# Designing a minibinder for a phage XkdN-like protein

The target is a phage XkdN-like protein from Lachnospiraceae.

Target sequence: MNLIDKLLSVDKEELTKECTKTYHSKNMERLTGDGEITLRKVKERKLRERALNTLDKKGNLLLVNAHDSDLLVLMDGVKEPNLKDERLLEHFGAATPKDLAELLFDGEIQEISDAINNFYKDQEDEATENDVKN

Starting binder: MSDEELQKKKDRLEELMTKLMEAKGGTYNPDDLVAIKSLSPKEKKLAGSALDKLIDAVKGEIKDLQ

Structure prediction before any mutation:
Amino acid sequence: MNLIDKLLSVDKEELTKECTKTYHSKNMERLTGDGEITLRKVKERKLRERALNTLDKKGNLLLVNAHDSDLLVLMDGVKEPNLKDERLLEHFGAATPKDLAELLFDGEIQEISDAINNFYKDQEDEATENDVKN
Amino acid sequence: MSDEELQKKKDRLEELMTKLMEAKGGTYNPDDLVAIKSLSPKEKKLAGSALDKLIDAVKGEIKDLQ
């Protein structure tokens, strides 16, 4: 069966289905005894927007904006726990979903943001292509 | 968008890409980017992560204009 035949059997609704993966959060394990959280694929254009917003008008990287951008990526890409759940916000005294993300995932915000940014990159071998990033 | 406006956008993105690649290579200008010598290890890790994401984002913007 060729690829065209396989595509013809795909339900059209699968094209709009939300892509998710599990992620192990150390803070969530410490807090609840169950570290499994659910991440969702974030649209590439949204991720670009978050990255570009770390620059000021002159093109300088602002570290406060970089941290804030990672928090916003968590807000976009963490499906469970739902960071917009009003009961969670009230219980933890968080004014915004961003504040809740900072409270729940302290110490791993960048790691989770990187996992959302690199949603499908576990196929890239770090031995050959990742050497350039160092 | 006019041809002139499109070309100016491409030029700005290519200039930005050059600065980002120089910063990643360790030849950055502190006045244009974060000054590394005053950063804590945590801040250096945050800056490096943000720089990688910026490079990917600018590559995508340039590709979309071609």

All structures and outcomes here are computed, not measured, with each effect coming from a comparison of predicted interfaces.

## Helix 2 and the loop before it

Problem 1. Does V34->Y/S49->K make the binder bind the target better?

Solution. No, predicted binding is far worse. In the binder's loop, V34 rests on target L61, while Y34 finds no lasting contact. On helix 2, K49 replaces serine's hydrogen bond to target D114 with a salt bridge, but binder D56 loses its bridge to target K121. The new charge pair apparently cannot offset these losses, and the starting design stays.

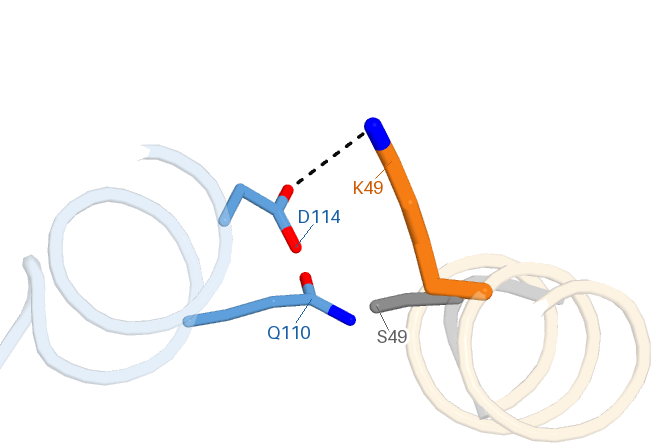
S49->K beside target Q110 and D114, with the old side chain gray, the new one orange and target residues blue. Dashes in these pictures mark polar contacts in a single prediction; the text counts only contacts that most of the models share.

Problem 2. Gain, loss or no change from E43->S/D64->L, at opposite ends of helix 2?

Solution. A large predicted loss. Binder E43 lies against target L63, which the shorter serine scarcely reaches. Binder D64 forms a salt bridge with target R48, whereas uncharged leucine only grazes target R45 and R48. Both ends of the helix probably lose their hold, and the pair is dropped.

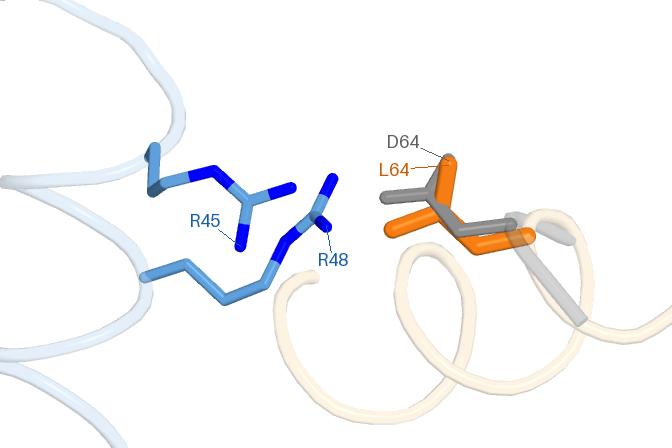
D64->L near target R45 and R48.

Problem 3. Is the A50->V/L54->Q variant a poorer binder than the best design so far?

Solution. Yes, it is predicted to be much poorer. Midway along helix 2, L54 nestles against target A51, L52 and L55. Glutamine keeps only L55 of these and hydrogen-bonds to target T54. Position 50 shifts from target L61 to A66, and binder E43 and L46 both leave target L63. The loop gains contacts, but they seem a poor exchange for this nonpolar packing. Neither replacement is kept.

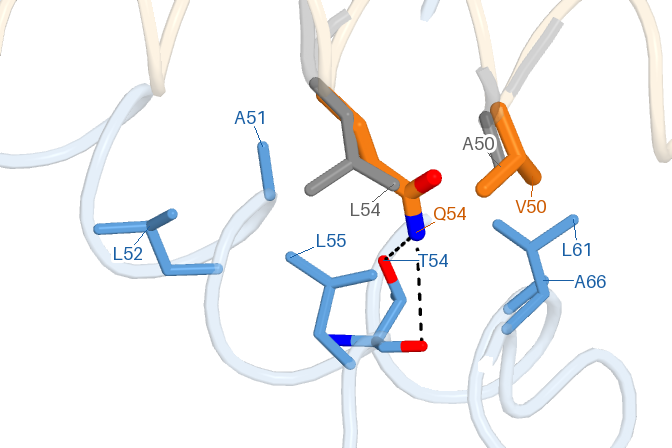
L54->Q and A50->V among target A51, L52, T54, L55, L61 and A66.

Problem 4. Does N29->P/L33->F, in the loop, compromise recognition of the target?

Solution. No, predicted recognition improves, and this becomes the best design so far. Binder L33 only brushes target N60 and L61, while the larger F33 settles on L61 and forms a backbone-to-backbone hydrogen bond with it. Position 29 has no steady contact either way, though proline may stiffen the loop. The trial cannot divide the credit between them.

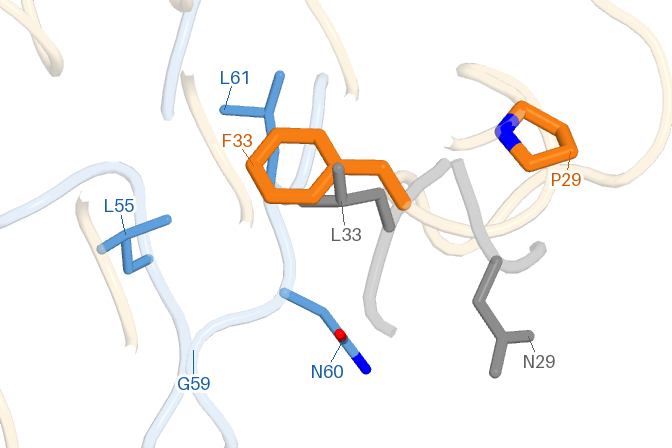
L33->F and N29->P beside target L55, G59, N60 and L61.

## Along helix 2

Problem 5. Is A57->L/E61->G expected to strengthen binding?

Solution. No, it fares far worse, and no reliable complex is predicted. Binder A57 fits against target R48 and L52, where leucine may be too large. Binder E61 forms salt bridges with target R45 and R48, which glycine cannot do, and glycine also tends to destabilize helices. Without a trustworthy structure these remain inferences. The pair is dropped.

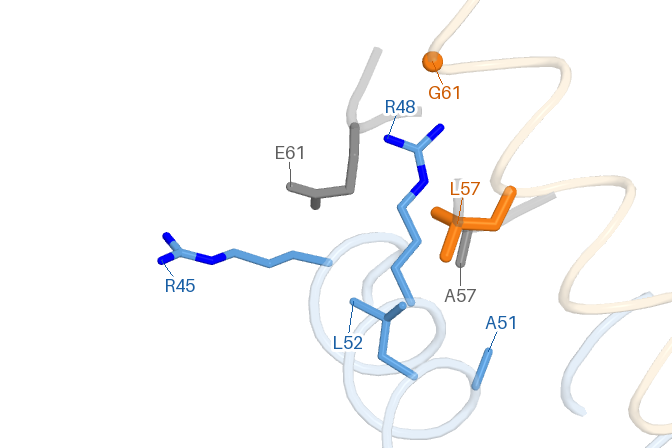
A57->L and E61->G with target R45, R48, A51 and L52.

Problem 6. Does E43->Q/A57->W bring a gain, a loss or no change?

Solution. A large predicted loss, again with no dependable pose, so neither is kept. Glutamine is about the size of the glutamate that lies on target L63, whereas tryptophan dwarfs the alanine facing target R48 and L52. Crowding at binder position 57 would fit both this trial and the previous one, though neither changes that position alone.

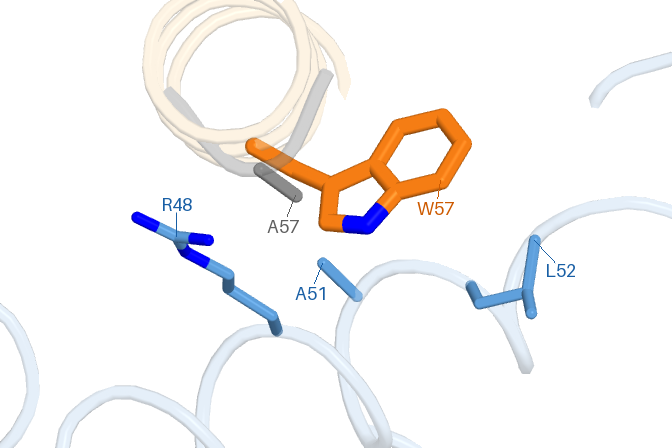
A57->W beside target R48, A51 and L52.

Problem 7. Is A35->V/K45->R a poorer binder than the best design so far?

Solution. No, it is predicted to be about equivalent and is not adopted. Loop position 35 makes no steady contact with either side chain. On helix 2, R45 keeps the backbone hydrogen bond to target Q110 but loses lysine's packing there and its salt bridge to target E111. Binder E61 and D64 also release target R45, so these particular bridges appear dispensable.

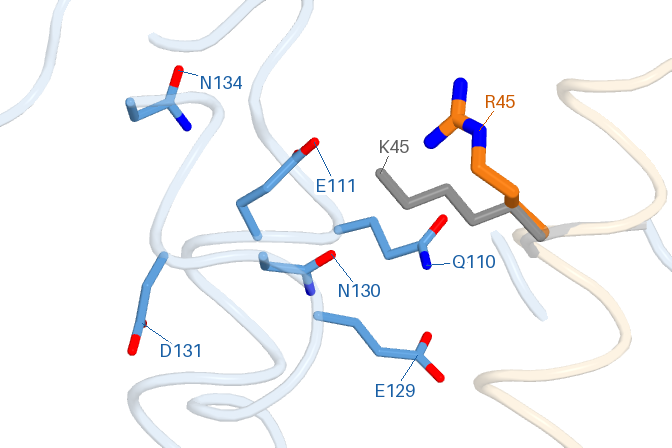
K45->R near target Q110 and E111.

Problem 8. Is recognition compromised by L46->S/S49->Y?

Solution. Yes, severely in the prediction. Binder L46 covers target L63 and A66, a nonpolar patch that small, polar serine abandons. Binder Y49 still leans on target Q110 but lacks the hydrogen bond that S49 makes to target D114. Neighboring binder K45 also loses its bonds to target Q110 and E111. The start of helix 2 seems to loosen, and the pair is discarded.

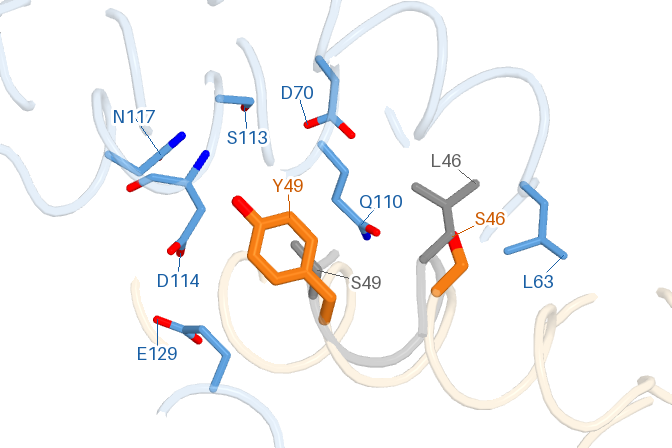
L46->S and S49->Y with target L63, D70, Q110 and D114.

Problem 9. Does G48->A/D52->N improve binding to the target?

Solution. No, predicted binding stays about the same, and the best design so far stands. Neither helix 2 position contacts the target steadily, before or after. Elsewhere, binder L51 gains contact with target L61 as binder V34 loses it, and a few other contacts lapse with little net effect.

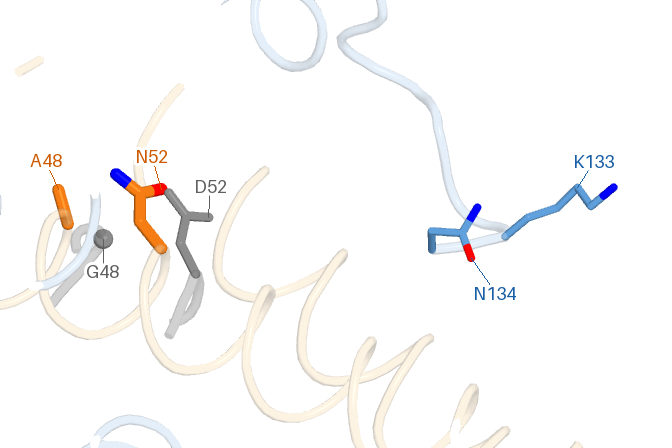
D52->N and G48->A with target K133 and N134.

## Around target L55, L61 and L63

Problem 10. Gain, loss or no change from V34->F/E43->I?

Solution. A large computed loss, so both are dropped. Like tyrosine earlier, F34 gives up valine's contact with target L61, and binder F33 loses its packing there too. Binder I43 hardly reaches target L63, despite being more hydrophobic than glutamate. A ring at position 34 may unsettle the loop, but either replacement could be responsible.

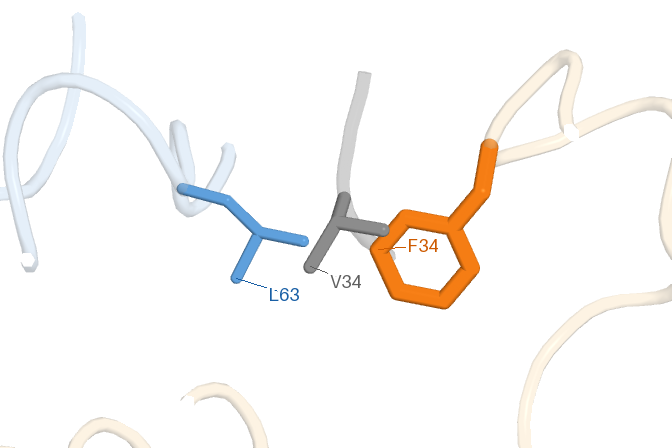
V34->F near target L63, with the old binder laid onto the new pose.

Problem 11. Does V34->L/L54->E give a poorer binder than the best design so far?

Solution. Yes, far poorer in the prediction, which finds no convincing pose. Binder E54 would put a charge where leucine meets target A51, L52 and L55, and burying an unpaired charge is costly. That fits the loss with glutamine here. However, the valine that touches target L61 is enlarged too, so the cause is not isolated. Neither replacement is kept.

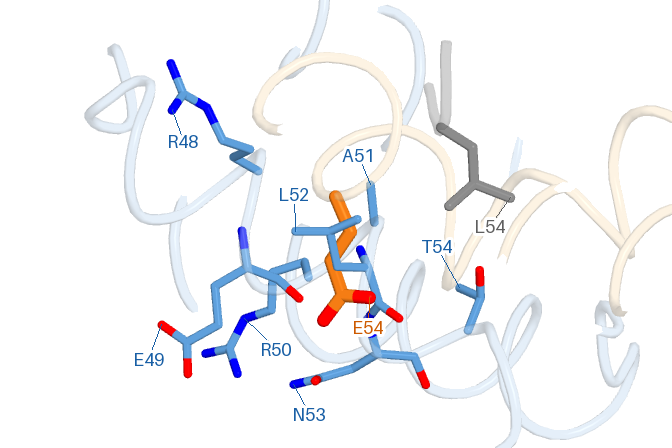
L54->E near target A51, L52 and T54, with the variant laid onto the earlier design's pose.

Problem 12. Does A35->D/I36->V, in the loop, impair recognition?

Solution. No, recognition is predicted to improve, giving a new best design so far. Neither new residue touches the target steadily, and shortening binder I36 actually removes a contact with target L63. The benefit may be an indirect repositioning of the loop. Binder Y28 now lies on target G59 and hydrogen-bonds to its backbone, binder M17 takes over from L16 against target L55, and binder V34 leaves target L61.

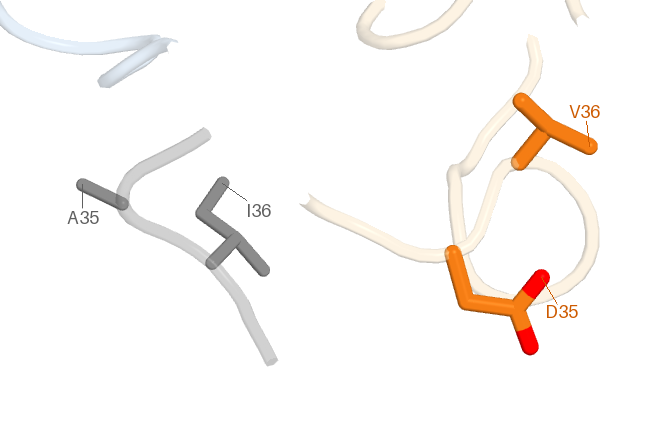
I36->V and A35->D, with the old binder laid onto the new pose and no target residue close enough to draw.

Problem 13. Does L6->I/E43->Q make the binder bind better?

Solution. No, predicted binding is worse, and the pair is dropped. Position 6 on helix 1 makes no steady contact, and binder Q43 lies on target L63 just as glutamate does. Binder Y28 leaves target G59, and binder L16 replaces M17 on target L55. The contacts at the replaced positions do not explain the decline.

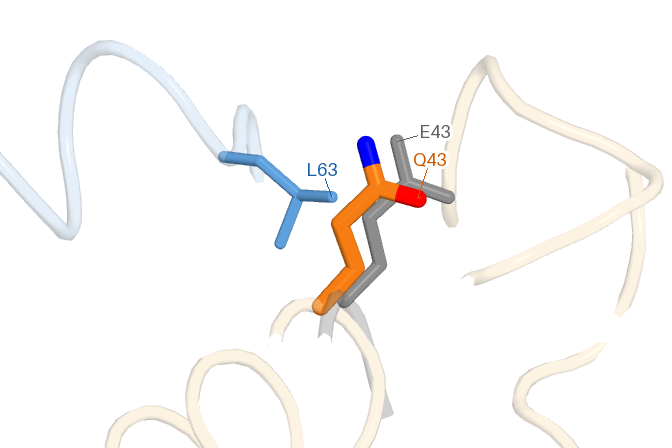
E43->Q beside target L63.

Problem 14. Is L39->P/I62->L a gain, a loss or no change?

Solution. Essentially no predicted change, and it is not adopted. Loop residue L39 has only a glancing contact with target L63 to lose, and position 62 on helix 2 has none. Binder Y28 and M17 again lose their contacts, while binder L16 meets target L55 and binder K19 hydrogen-bonds to the backbone of target K58 and G59. These arrangements may be interchangeable.

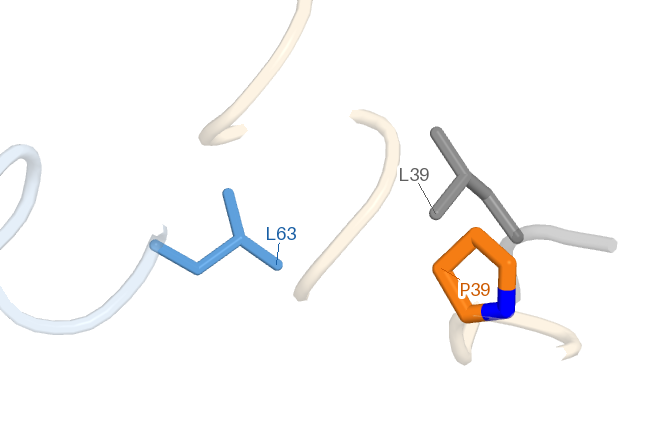
L39->P near target L63.

## The target's charged patches

Problem 15. Is the K45->E/S49->D variant a poorer binder than the best design so far?

Solution. Yes, it is predicted to be poorer and is discarded. Both replacements bring negative charge to an acidic part of the target. Binder E45 loses lysine's salt bridge to target E111 and its backbone bond to target Q110. Binder D49 sits near target D70 and D114, so repulsion probably replaces serine's hydrogen bond. In the loop, binder D31 also releases target K58 and N60.

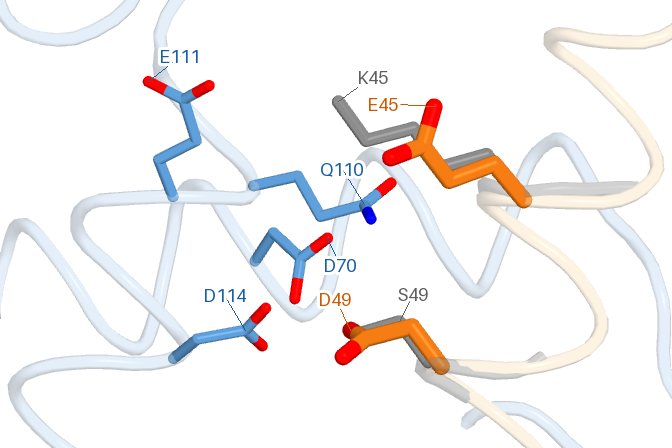
S49->D and K45->E among target D70, Q110, E111 and D114.

Problem 16. Does K53->R/E61->R compromise recognition?

Solution. Yes, predicted recognition suffers greatly, so neither is kept. Binder R53 preserves lysine's salt bridges to target D70 and D114 and adds a hydrogen bond to target S113. Binder R61 still touches target L52 but loses glutamate's bridges to target R45 and R48. Placing a positive charge near two arginines looks the likelier cause.

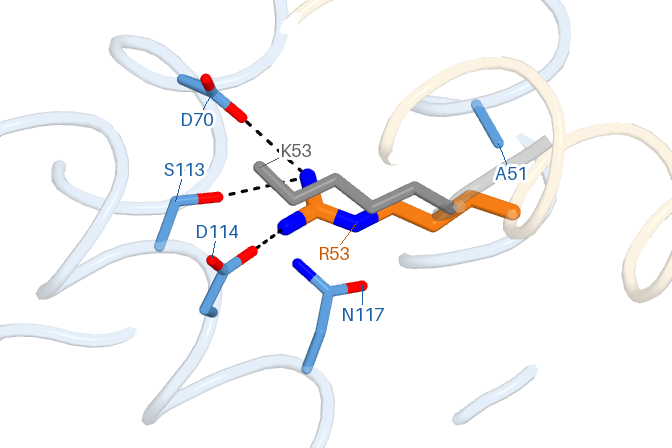
K53->R with target D70, S113, D114 and N117.

Problem 17. Is binding expected to improve with D32->E/E61->K?

Solution. No, it is predicted to be far worse, and the pair is dropped. In the loop, E32 touches target N60 but loses the backbone hydrogen bond that D32 makes to it. Binder K61, like arginine, keeps target L52 and forfeits both salt bridges. Glycine, arginine and lysine at this position all accompany large losses, which suggests that its negative charge matters.

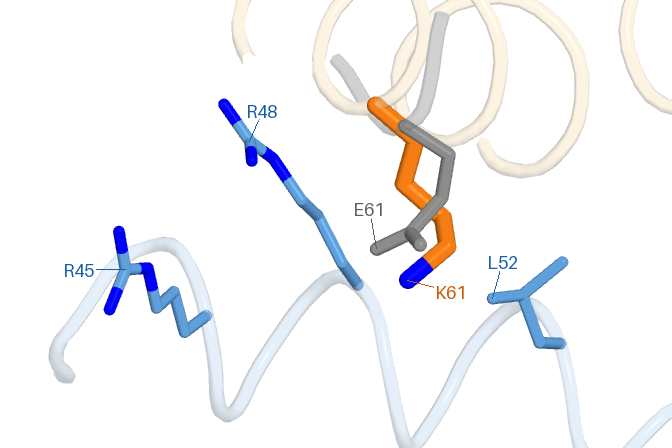
E61->K beside target R45, R48 and L52.

## Nonpolar contacts from target L61 to H67

Problem 18. Gain, loss or no change from A23->K/L46->S?

Solution. A predicted loss, and neither is kept. Position 23 on helix 1 has no steady contact in either form. Binder L46 packs against target L63, A66 and H67, a surface serine only skims, and binder K45 loses its backbone bond to target Q110. Both trials containing S46 lose ground, which points to the value of a large nonpolar side chain here.

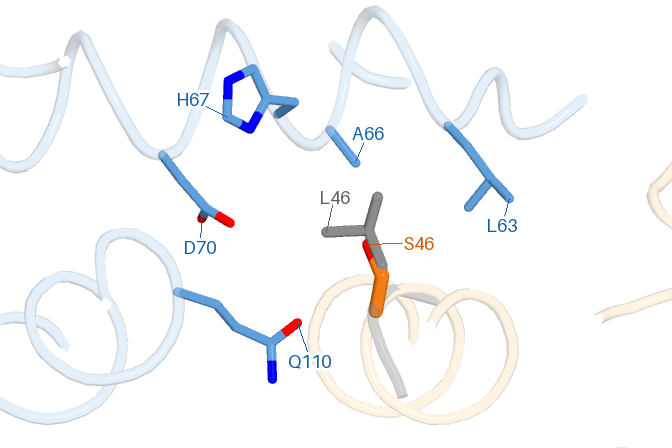
L46->S with target L63, A66, H67 and Q110.

Problem 19. Is E15->A/F33->L a poorer binder than the best design so far?

Solution. Yes, it is poorer in the prediction and is set aside. Position 15 on helix 1 makes no steady contact. Binder L33 packs on target L61 and bonds to its backbone, but lacks phenylalanine's packing and backbone bond with target N60. Binder Y28 also leaves target G59. With P29 still present, this supports a role for the ring in trial 4, although E15->A may contribute to the loss.

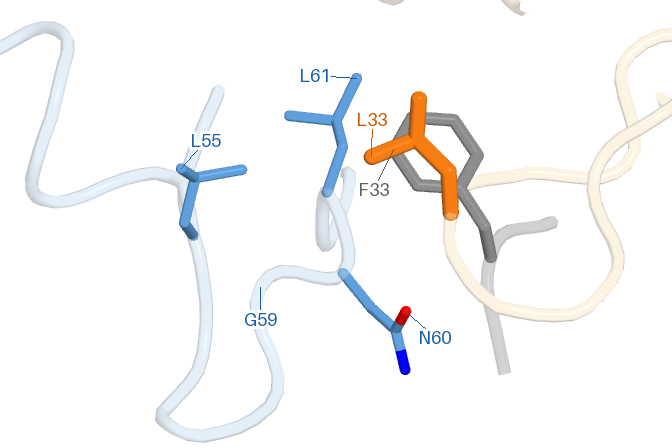
F33->L beside target L55, G59, N60 and L61.

## What the target wants

The best design overall comes from trial 12 and carries N29->P/L33->F/A35->D/I36->V, all in the loop. It is predicted to bind better than the starting design, with a confidently modelled interface.

Final binder: MSDEELQKKKDRLEELMTKLMEAKGGTYPPDDFVDVKSLSPKEKKLAGSALDKLIDAVKGEIKDLQ

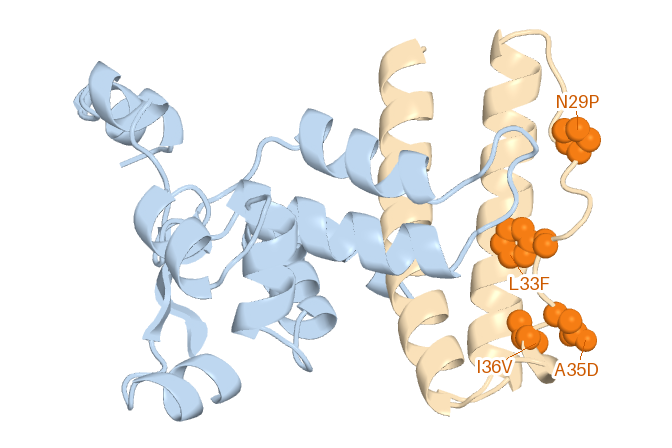
The whole final complex, with the target pale blue, the binder pale orange and side chains that differ from the start as orange spheres.

The predictions favor a helix 2 that matches the target's nonpolar patches: binder L46 on target L63, A66 and H67, binder L54 on target A51, L52 and L55, and a small A57 against target R48 and L52. Charges should be complementary, with acidic binder E61 and D64 facing target R45 and R48, and basic binder K53 facing target D70 and D114. Beside it, a small, neutral S49 hydrogen-bonds to target D114, and E43 is the best option tried against target L63.

In the binder's loop, the predictions favor aromatic F33 on target N60 and L61, with D31 and D32 bonding to target N60, supported perhaps indirectly by P29, D35 and V36.

Because every trial changes two residues, these preferences are inferences. They argue against polar side chains at binder positions 46 and 54, added bulk at 34 and 57, acids at 45 and 49, and positive charge at 61.